The surface this antibody covers on its target, a bacterial histidine kinase, is mostly helical: a patch of aromatic and aliphatic side chains interspersed with charged and polar ones.

Target sequence: MKEQPNLNYIKELAGDDIDFENRFIAIVKEEFPVEKDTYVGYIEQELPRAASEIVHKLKHKFNILSMEGAYKFAVTYEERLREGNTEMDMDFRKILETIETYLKTI

Starting antibody Fv: VH: QVQLVQSGAEVKKPGASVKVSCKASGYTDNYYFFNWMRQAPGQGLEWMGWILVYNDVGKYADKFQGRVTFTLDTSISTAYMELSRLRSDDTAVYYCARSELYGRELDYWGQGTLVTVSS VL: DVVMTQSPLSLPVTLGQPASISCRSSQSLLSDQRGTYLHWYLQKPGQSPQLLIYKVSNRFSGVPDRFSGSGSGTDFTLKISRVEAEDVGVYYCMQSLDLRWTFGQGTKLEIK

Computed backbone of the complex, before any changes:
Amino acid sequence: MKEQPNLNYIKELAGDDIDFENRFIAIVKEEFPVEKDTYVGYIEQELPRAASEIVHKLKHKFNILSMEGAYKFAVTYEERLREGNTEMDMDFRKILETIETYLKTI
Amino acid sequence: QVQLVQSGAEVKKPGASVKVSCKASGYTDNYYFFNWMRQAPGQGLEWMGWILVYNDVGKYADKFQGRVTFTLDTSISTAYMELSRLRSDDTAVYYCARSELYGRELDYWGQGTLVTVSS
Amino acid sequence: DVVMTQSPLSLPVTLGQPASISCRSSQSLLSDQRGTYLHWYLQKPGQSPQLLIYKVSNRFSGVPDRFSGSGSGTDFTLKISRVEAEDVGVYYCMQSLDLRWTFGQGTKLEIK
Repeated sequence: MKEQPNLNYIKELAGDDIDFENRFIAIVKEEFPVEKDTYVGYIEQELPRAASEIVHKLKHKFNILSMEGAYKFAVTYEERLREGNTEMDMDFRKILETIETYLKTI
Repeated sequence: QVQLVQSGAEVKKPGASVKVSCKASGYTDNYYFFNWMRQAPGQGLEWMGWILVYNDVGKYADKFQGRVTFTLDTSISTAYMELSRLRSDDTAVYYCARSELYGRELDYWGQGTLVTVSS
Repeated sequence: DVVMTQSPLSLPVTLGQPASISCRSSQSLLSDQRGTYLHWYLQKPGQSPQLLIYKVSNRFSGVPDRFSGSGSGTDFTLKISRVEAEDVGVYYCMQSLDLRWTFGQGTKLEIK
């Protein structure tokens, strides 16, 4: 079973401050779909350098959701995209789908 | 390069308020805290609190709760610290510093702002 | 709040000799998620503080390898293998485990 998104990091940071936790989660749920669609759009337009900038934002959401392995993958992919290399796109989209599904459950 | 530039020194009377600014440059995202510290003459560093840019939520050390407010103007990448009901023992150098969301170490610091409170 | 206690508070050192600074926390700084939230800073005379070591043992960019950090749980140590003149200043440990962060009192390092 591979790495799964979760709220452990957000809860650890928030402690007993439920308002902090809820606002943090709400922003992640609002921004992630837009960033995902933007990434797909840049790939479809063959704009790997622009896609690299969105991957930079998305990797932070991987970290926020306690996905350290996905974060490291995204750090590498970000650099490959700056070089014009989109070969990691398929695996990157699998990470995005995992997160998208998870965010609907919370 | 990440840089934090603070507003200039201030002289205030007891009972007044002071507002210190901290402008960030070289950032590409909002996943960081602005932290505020102060250092009274001859004393150690004291953490006052942080504001997380990502969700615009501030947290304050208990000592400053009720007297300090942190705000953001994200359009110019600037954080503000306002300290009210100043006393002479609030005389200190006030620092802002950045920390990324995950590491929570203070990796880049502003130059400091001297606030002198005297009658 | 987590209390951070440094020792010694004053540390005169002969140039070229090793130096060691202790930091103790009132509770464990270990996170199940991200390791241990203990960091070290140096404030040189007349300057802003600067990051030296983060998460116990990681040297920040540009920090010489004569600086090292170690420890776990509640007990941490910063070591300088050979003190140089530029190492003079006040050293602080800091914890950032949760919402409220705290510094140690500082250790003033001076050349004898």

All structures and binding outcomes here are computed predictions, and none is measured in an assay. Binder residues carry H: or L: for the heavy or light chain, target residues have no prefix, and numbering is sequential along each chain. Each variant is built on and compared with the baseline, the best design so far.

The predicted affinity of the H:N55I variant comes out far ahead of the starting design. In CDR-H2, the asparagine offers only a backbone hydrogen bond to R23. Isoleucine keeps that bond and also rests against F20, F24 and I27, although H:L52 loses touch with F24. The likely lesson is that a nonpolar side chain suits this hydrophobic cluster much better than an amide, which is costly to remove from water. This variant becomes the baseline.

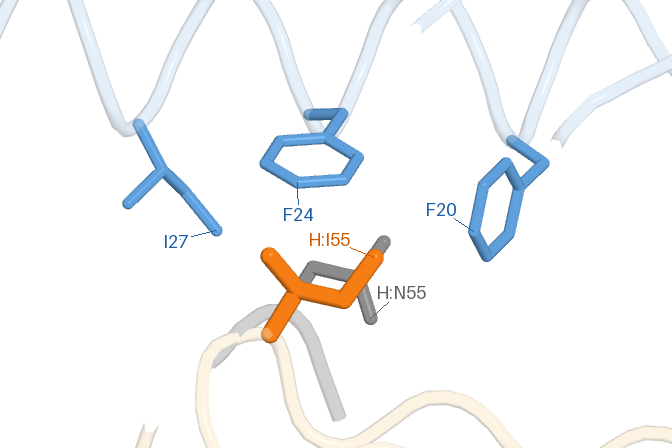
H:N55I is shown with the old side chain gray, the new one orange, and target residues F20, F24 and I27 blue. The close-ups each come from a single predicted structure, whose polar contacts are dashed; the discussion ignores those that don't recur across predictions.

Following H:V57T and H:L101F, the binder is expected to bind less tightly. Threonine stays on F20 and trades packing against R23 for a hydrogen bond. In CDR-H3, phenylalanine keeps the leucine's contacts with Y9, F24 and I64. These contacts do not explain the decline, and neither mutation is kept.

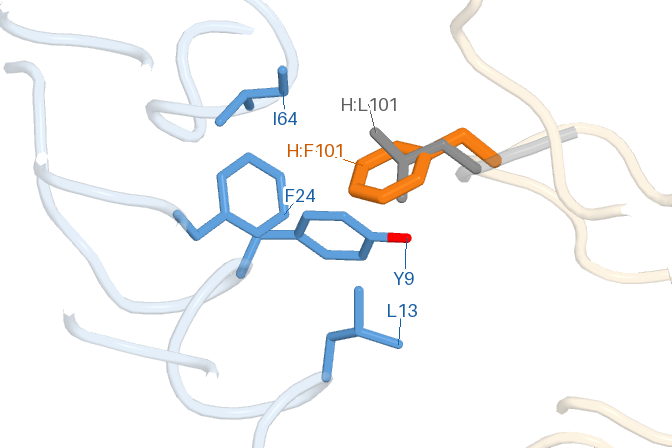
H:L101F is shown with Y9, L13, F24 and I64.

No effect on affinity is expected from L:Q33M. The CDR-L1 glutamine lies against N8, whereas methionine only grazes S66 and E68, which suggests that the N8 contact is worth little. The baseline stands.

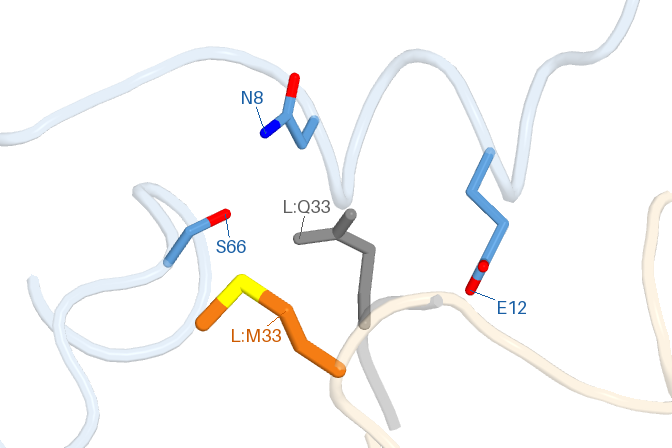
L:Q33M is shown with N8, E12 and S66.

Carrying H:V57E and H:R104A, the binder is predicted to bind like the baseline. Glutamate keeps the packing on F20 and R23 and adds a salt bridge to R23. Alanine gives up the arginine's hydrogen bond to Y9 and its packing on Y9 and L13. A gain may offset a loss, or both may be minor. Neither mutation is carried forward.

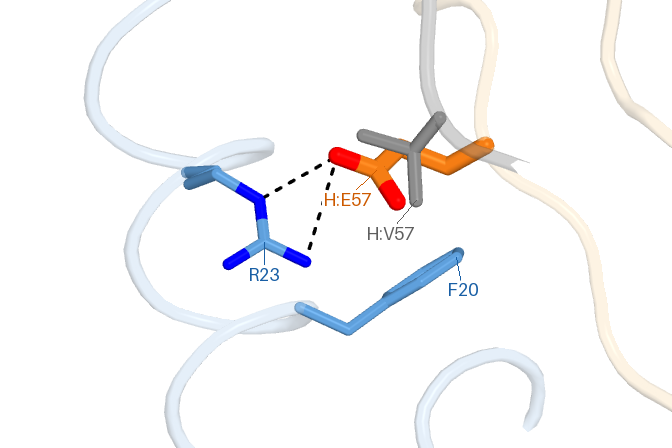
H:V57E is shown with F20 and R23.

Together, H:I55N, H:Y102F, H:R104G and L:L97I greatly reduce predicted affinity. Asparagine only skims F20, F24 and I27, and glycine loses the arginine's hold on Y9 and L13. Phenylalanine leaves H60 to lie on Y9, N63 and I64, while position L:97 makes no lasting contact either way. Undoing H:N55I probably accounts for much of the damage, given its effect alone, but the other mutations may contribute. All are discarded.

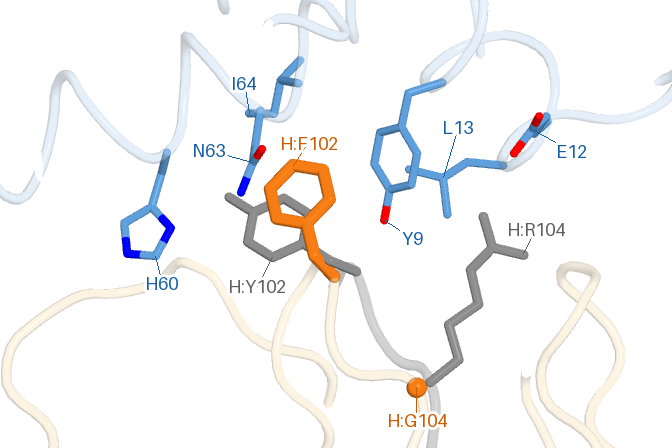
H:Y102F and H:R104G are shown with Y9, L13, H60, N63 and I64.

Set against the baseline, H:L101E comes out behind in computed affinity. Glutamate still touches Y9 and I64, but the leucine's F24 contact and backbone hydrogen bond to Y9 are gone, and neighbouring H:Y102 shifts toward E68 and Y71. A carboxylate probably sits poorly among these largely nonpolar side chains, so leucine stays.

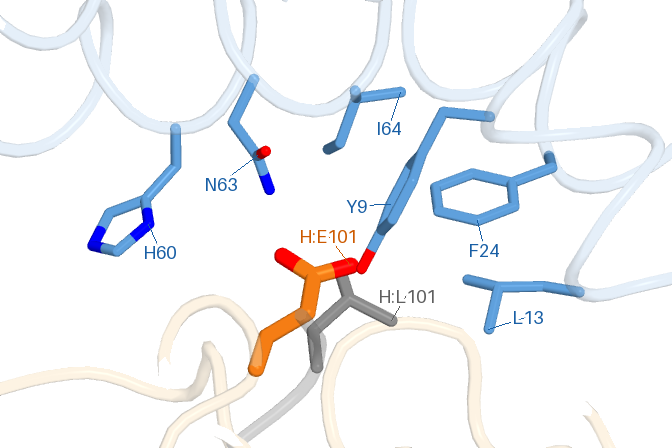
H:L101E is shown with Y9, L13, F24 and I64.

Following H:Y31S, H:Y54I, H:L101I and L:R34M, the binder is expected to bind far less tightly. Serine loses I64 and the hydrogen bond to K61, and H:I54 keeps F24 and I27 but loses E31. Methionine retains Y9 without the arginine's bonds to N63 and E68, while H:I101 matches the leucine's contacts. Tyrosine can pack and hydrogen bond at once, so losing two is a plausible cause, though this variant cannot apportion blame. The baseline is unchanged.

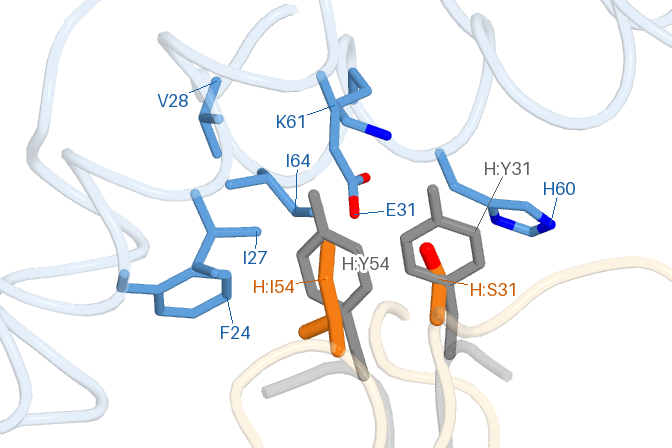
H:Y54I and H:Y31S are shown with F24, I27, E31, H60, K61 and I64.

The expected effect of H:V57A with L:Q33Y on affinity is about nil. Alanine still reaches F20 but not R23, and tyrosine lies on N8 as glutamine does. Both positions appear to tolerate a change in size. The pair is not adopted.

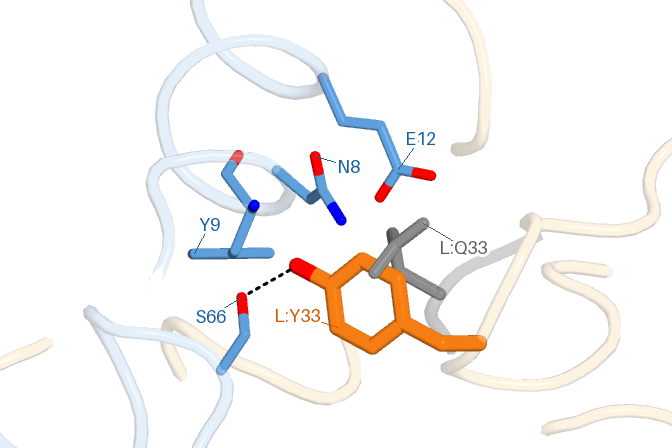
L:Q33Y is shown with N8, Y9, E12 and S66.

Carrying H:Y102F and L:D98G, the binder is predicted to bind better than the baseline. The tyrosine hydrogen bonds to H60 and lies against H60 and N63. Phenylalanine, lacking the hydroxyl, settles on Y9, N63 and I64. Position L:98 only brushes E12 and L13 before and after, but glycine removes a negative charge near E12. Better nonpolar packing, less repulsion or both could be responsible. The pair enters the baseline.

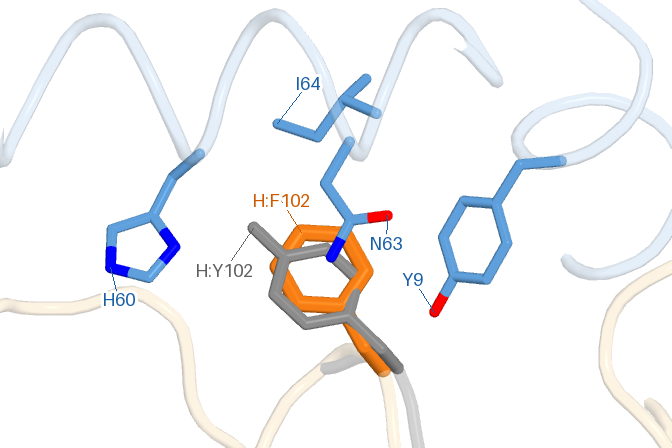
H:Y102F is shown with Y9, H60, N63 and I64.

The H:Y31Q mutation reduces modelled affinity. In CDR-H1, tyrosine spans H60 and I64 and hydrogen bonds to K61, whereas glutamine keeps only H60. New contacts from H:D29 to H56 and H:Y54 to I64 evidently do not compensate. A flexible amide seems a poor substitute for a ring tipped with a hydroxyl, and tyrosine remains.

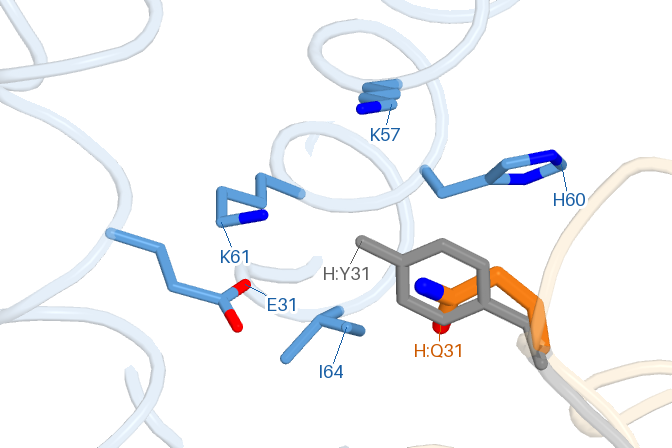
H:Y31Q is shown with H60, K61 and I64.

The predicted affinity of the variant with H:F33L, H:V57G, L:S31R and L:L99G comes out about even with the baseline. The smaller side chains surrender most of their packing: H:33 on L13, H:57 on F20 and R23, and L:99 on L13, A14, D17 and F20. Arginine replaces the serine's hydrogen bond to E12 with a salt bridge, and H:R104 also pairs with E12. Either the lost packing matters little or charge pairing makes up for it. The baseline holds.

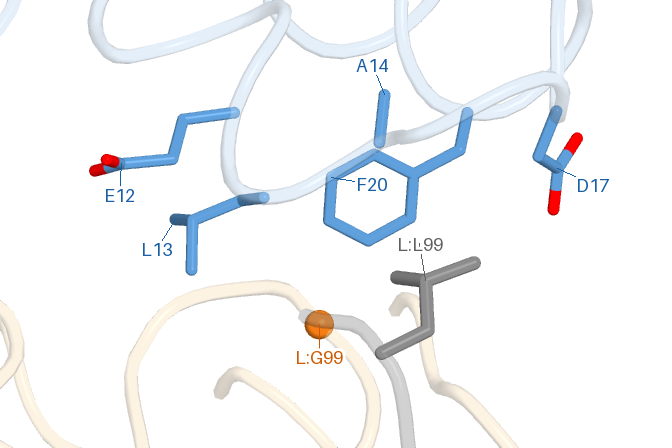
L:L99G is shown with L13, A14, D17 and F20.

Following L:S31N and L:D32S, the binder is expected to bind about as tightly as the baseline. Asparagine preserves the hydrogen bond to E12. Serine at L:32 removes a like charge beside E12 but also loses a backbone hydrogen bond to it, so the effects may cancel. The variant is set aside.

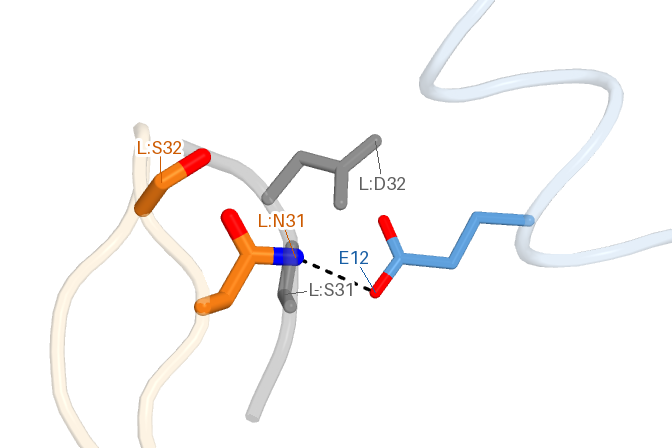
L:S31N and L:D32S are shown with E12.

No change in affinity is expected from H:V57I with L:S31N. Isoleucine covers F20 and R23 as valine does, and asparagine again bonds to E12. These conservative mutations keep the same partners, and the baseline stays as it is.

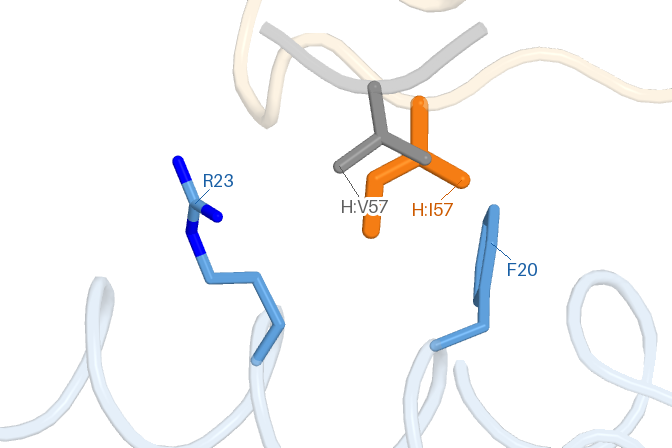
H:V57I is shown with F20 and R23.

Carrying L:R34W, the binder is modelled to bind much like the baseline. Arginine lies on Y9, hydrogen bonds to N63 and forms a salt bridge with E68, while tryptophan simply rests on Y9 and N63. Aromatic packing can apparently stand in for those polar bonds, but the mutation is not kept.

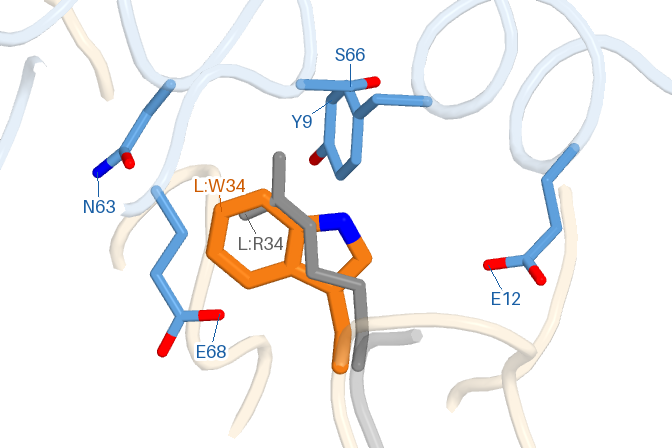
L:R34W is shown with Y9, N63 and E68.

The L:S31K and L:L99D mutations together are neutral for predicted affinity. Lysine turns the hydrogen bond with E12 into a salt bridge. Aspartate abandons the leucine's packing on L13, A14, D17 and F20 and brings a like charge near D16. Again, a positive charge by E12 may balance a loss at L:99. Neither mutation goes forward.

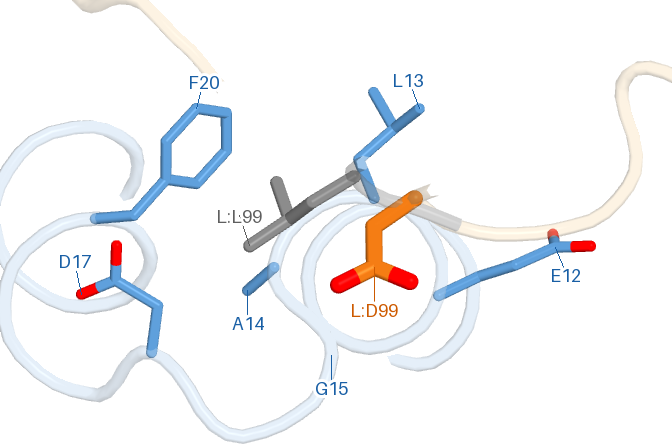
L:L99D is shown with L13, A14, D17 and F20.

Set against the baseline, the variant with H:V57A, L:S31N, L:D32S and L:R34F comes out ahead in predicted affinity. Phenylalanine lies on Y9 and N63, giving up the arginine's polar bonds. Alanine keeps F20, asparagine keeps the bond to E12, and serine removes the negative charge beside it. Elsewhere, H:R104 pairs with E12 and H:K59 gains contacts with A14. The first three mutations have each appeared in neutral variants, but L:R34F is never tested alone, so the gain belongs to the combination, which becomes the baseline.

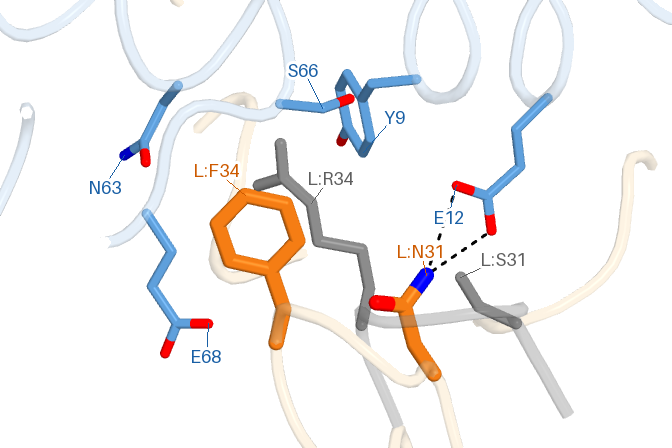
L:R34F and L:S31N are shown with Y9, E12, N63 and E68.

Following H:D29L and H:F102L, the binder is expected to bind far less tightly. The aspartate only grazes H56 and H60 in this baseline, and its replacement makes no lasting contact. Leucine at H:102 keeps Y9 and N63 but loses H60 and I64, and H:R104 lets go of Y9. Losing the broad aromatic ring is a plausible cause, although the mutations are not separated. Both are rejected.

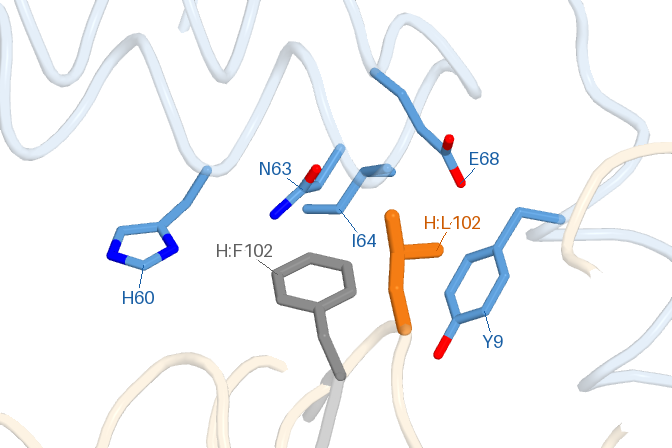
H:F102L is shown with Y9, H60, N63 and I64.

The best design overall carries H:N55I, H:V57A, H:Y102F, L:S31N, L:D32S, L:R34F and L:D98G. It is predicted to bind far better than the start, and its interface is modelled with confidence.

Final sequence: VH: QVQLVQSGAEVKKPGASVKVSCKASGYTDNYYFFNWMRQAPGQGLEWMGWILVYIDAGKYADKFQGRVTFTLDTSISTAYMELSRLRSDDTAVYYCARSELFGRELDYWGQGTLVTVSS VL: DVVMTQSPLSLPVTLGQPASISCRSSQSLLNSQFGTYLHWYLQKPGQSPQLLIYKVSNRFSGVPDRFSGSGSGTDFTLKISRVEAEDVGVYYCMQSLGLRWTFGQGTKLEIK

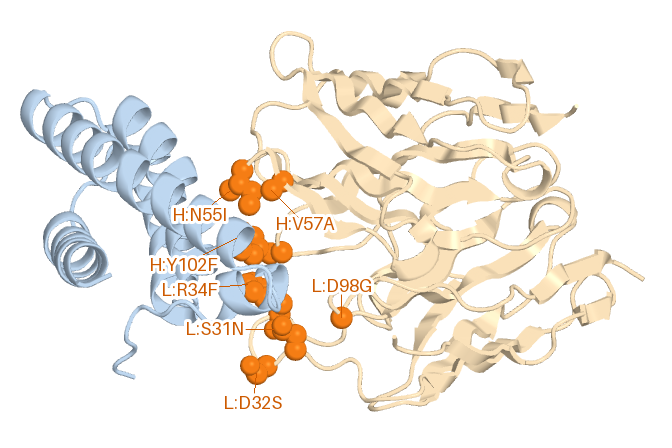
The whole final complex shows the target in pale blue and the binder in pale orange, with side chains that differ from the start as orange spheres.

Against this target, the predictions favor a nonpolar side chain at H:55, where isoleucine covers F20, F24 and I27. They also favor tyrosine at H:31 for H60, K61 and I64, and leucine at H:101 against Y9 and I64. With less certainty, because the evidence comes from combined mutations, they favor tyrosine at H:54 to reach E31, phenylalanines at H:102 and L:34 around Y9 and N63, and hydrogen bond donors or positive charges rather than acids near E12. Positions H:57, L:33 and L:99 appear permissive. The changes to avoid are asparagine at H:55, a negative charge at H:101 and loss of the aromatic ring at H:31, and probably at H:54 and H:102 as well.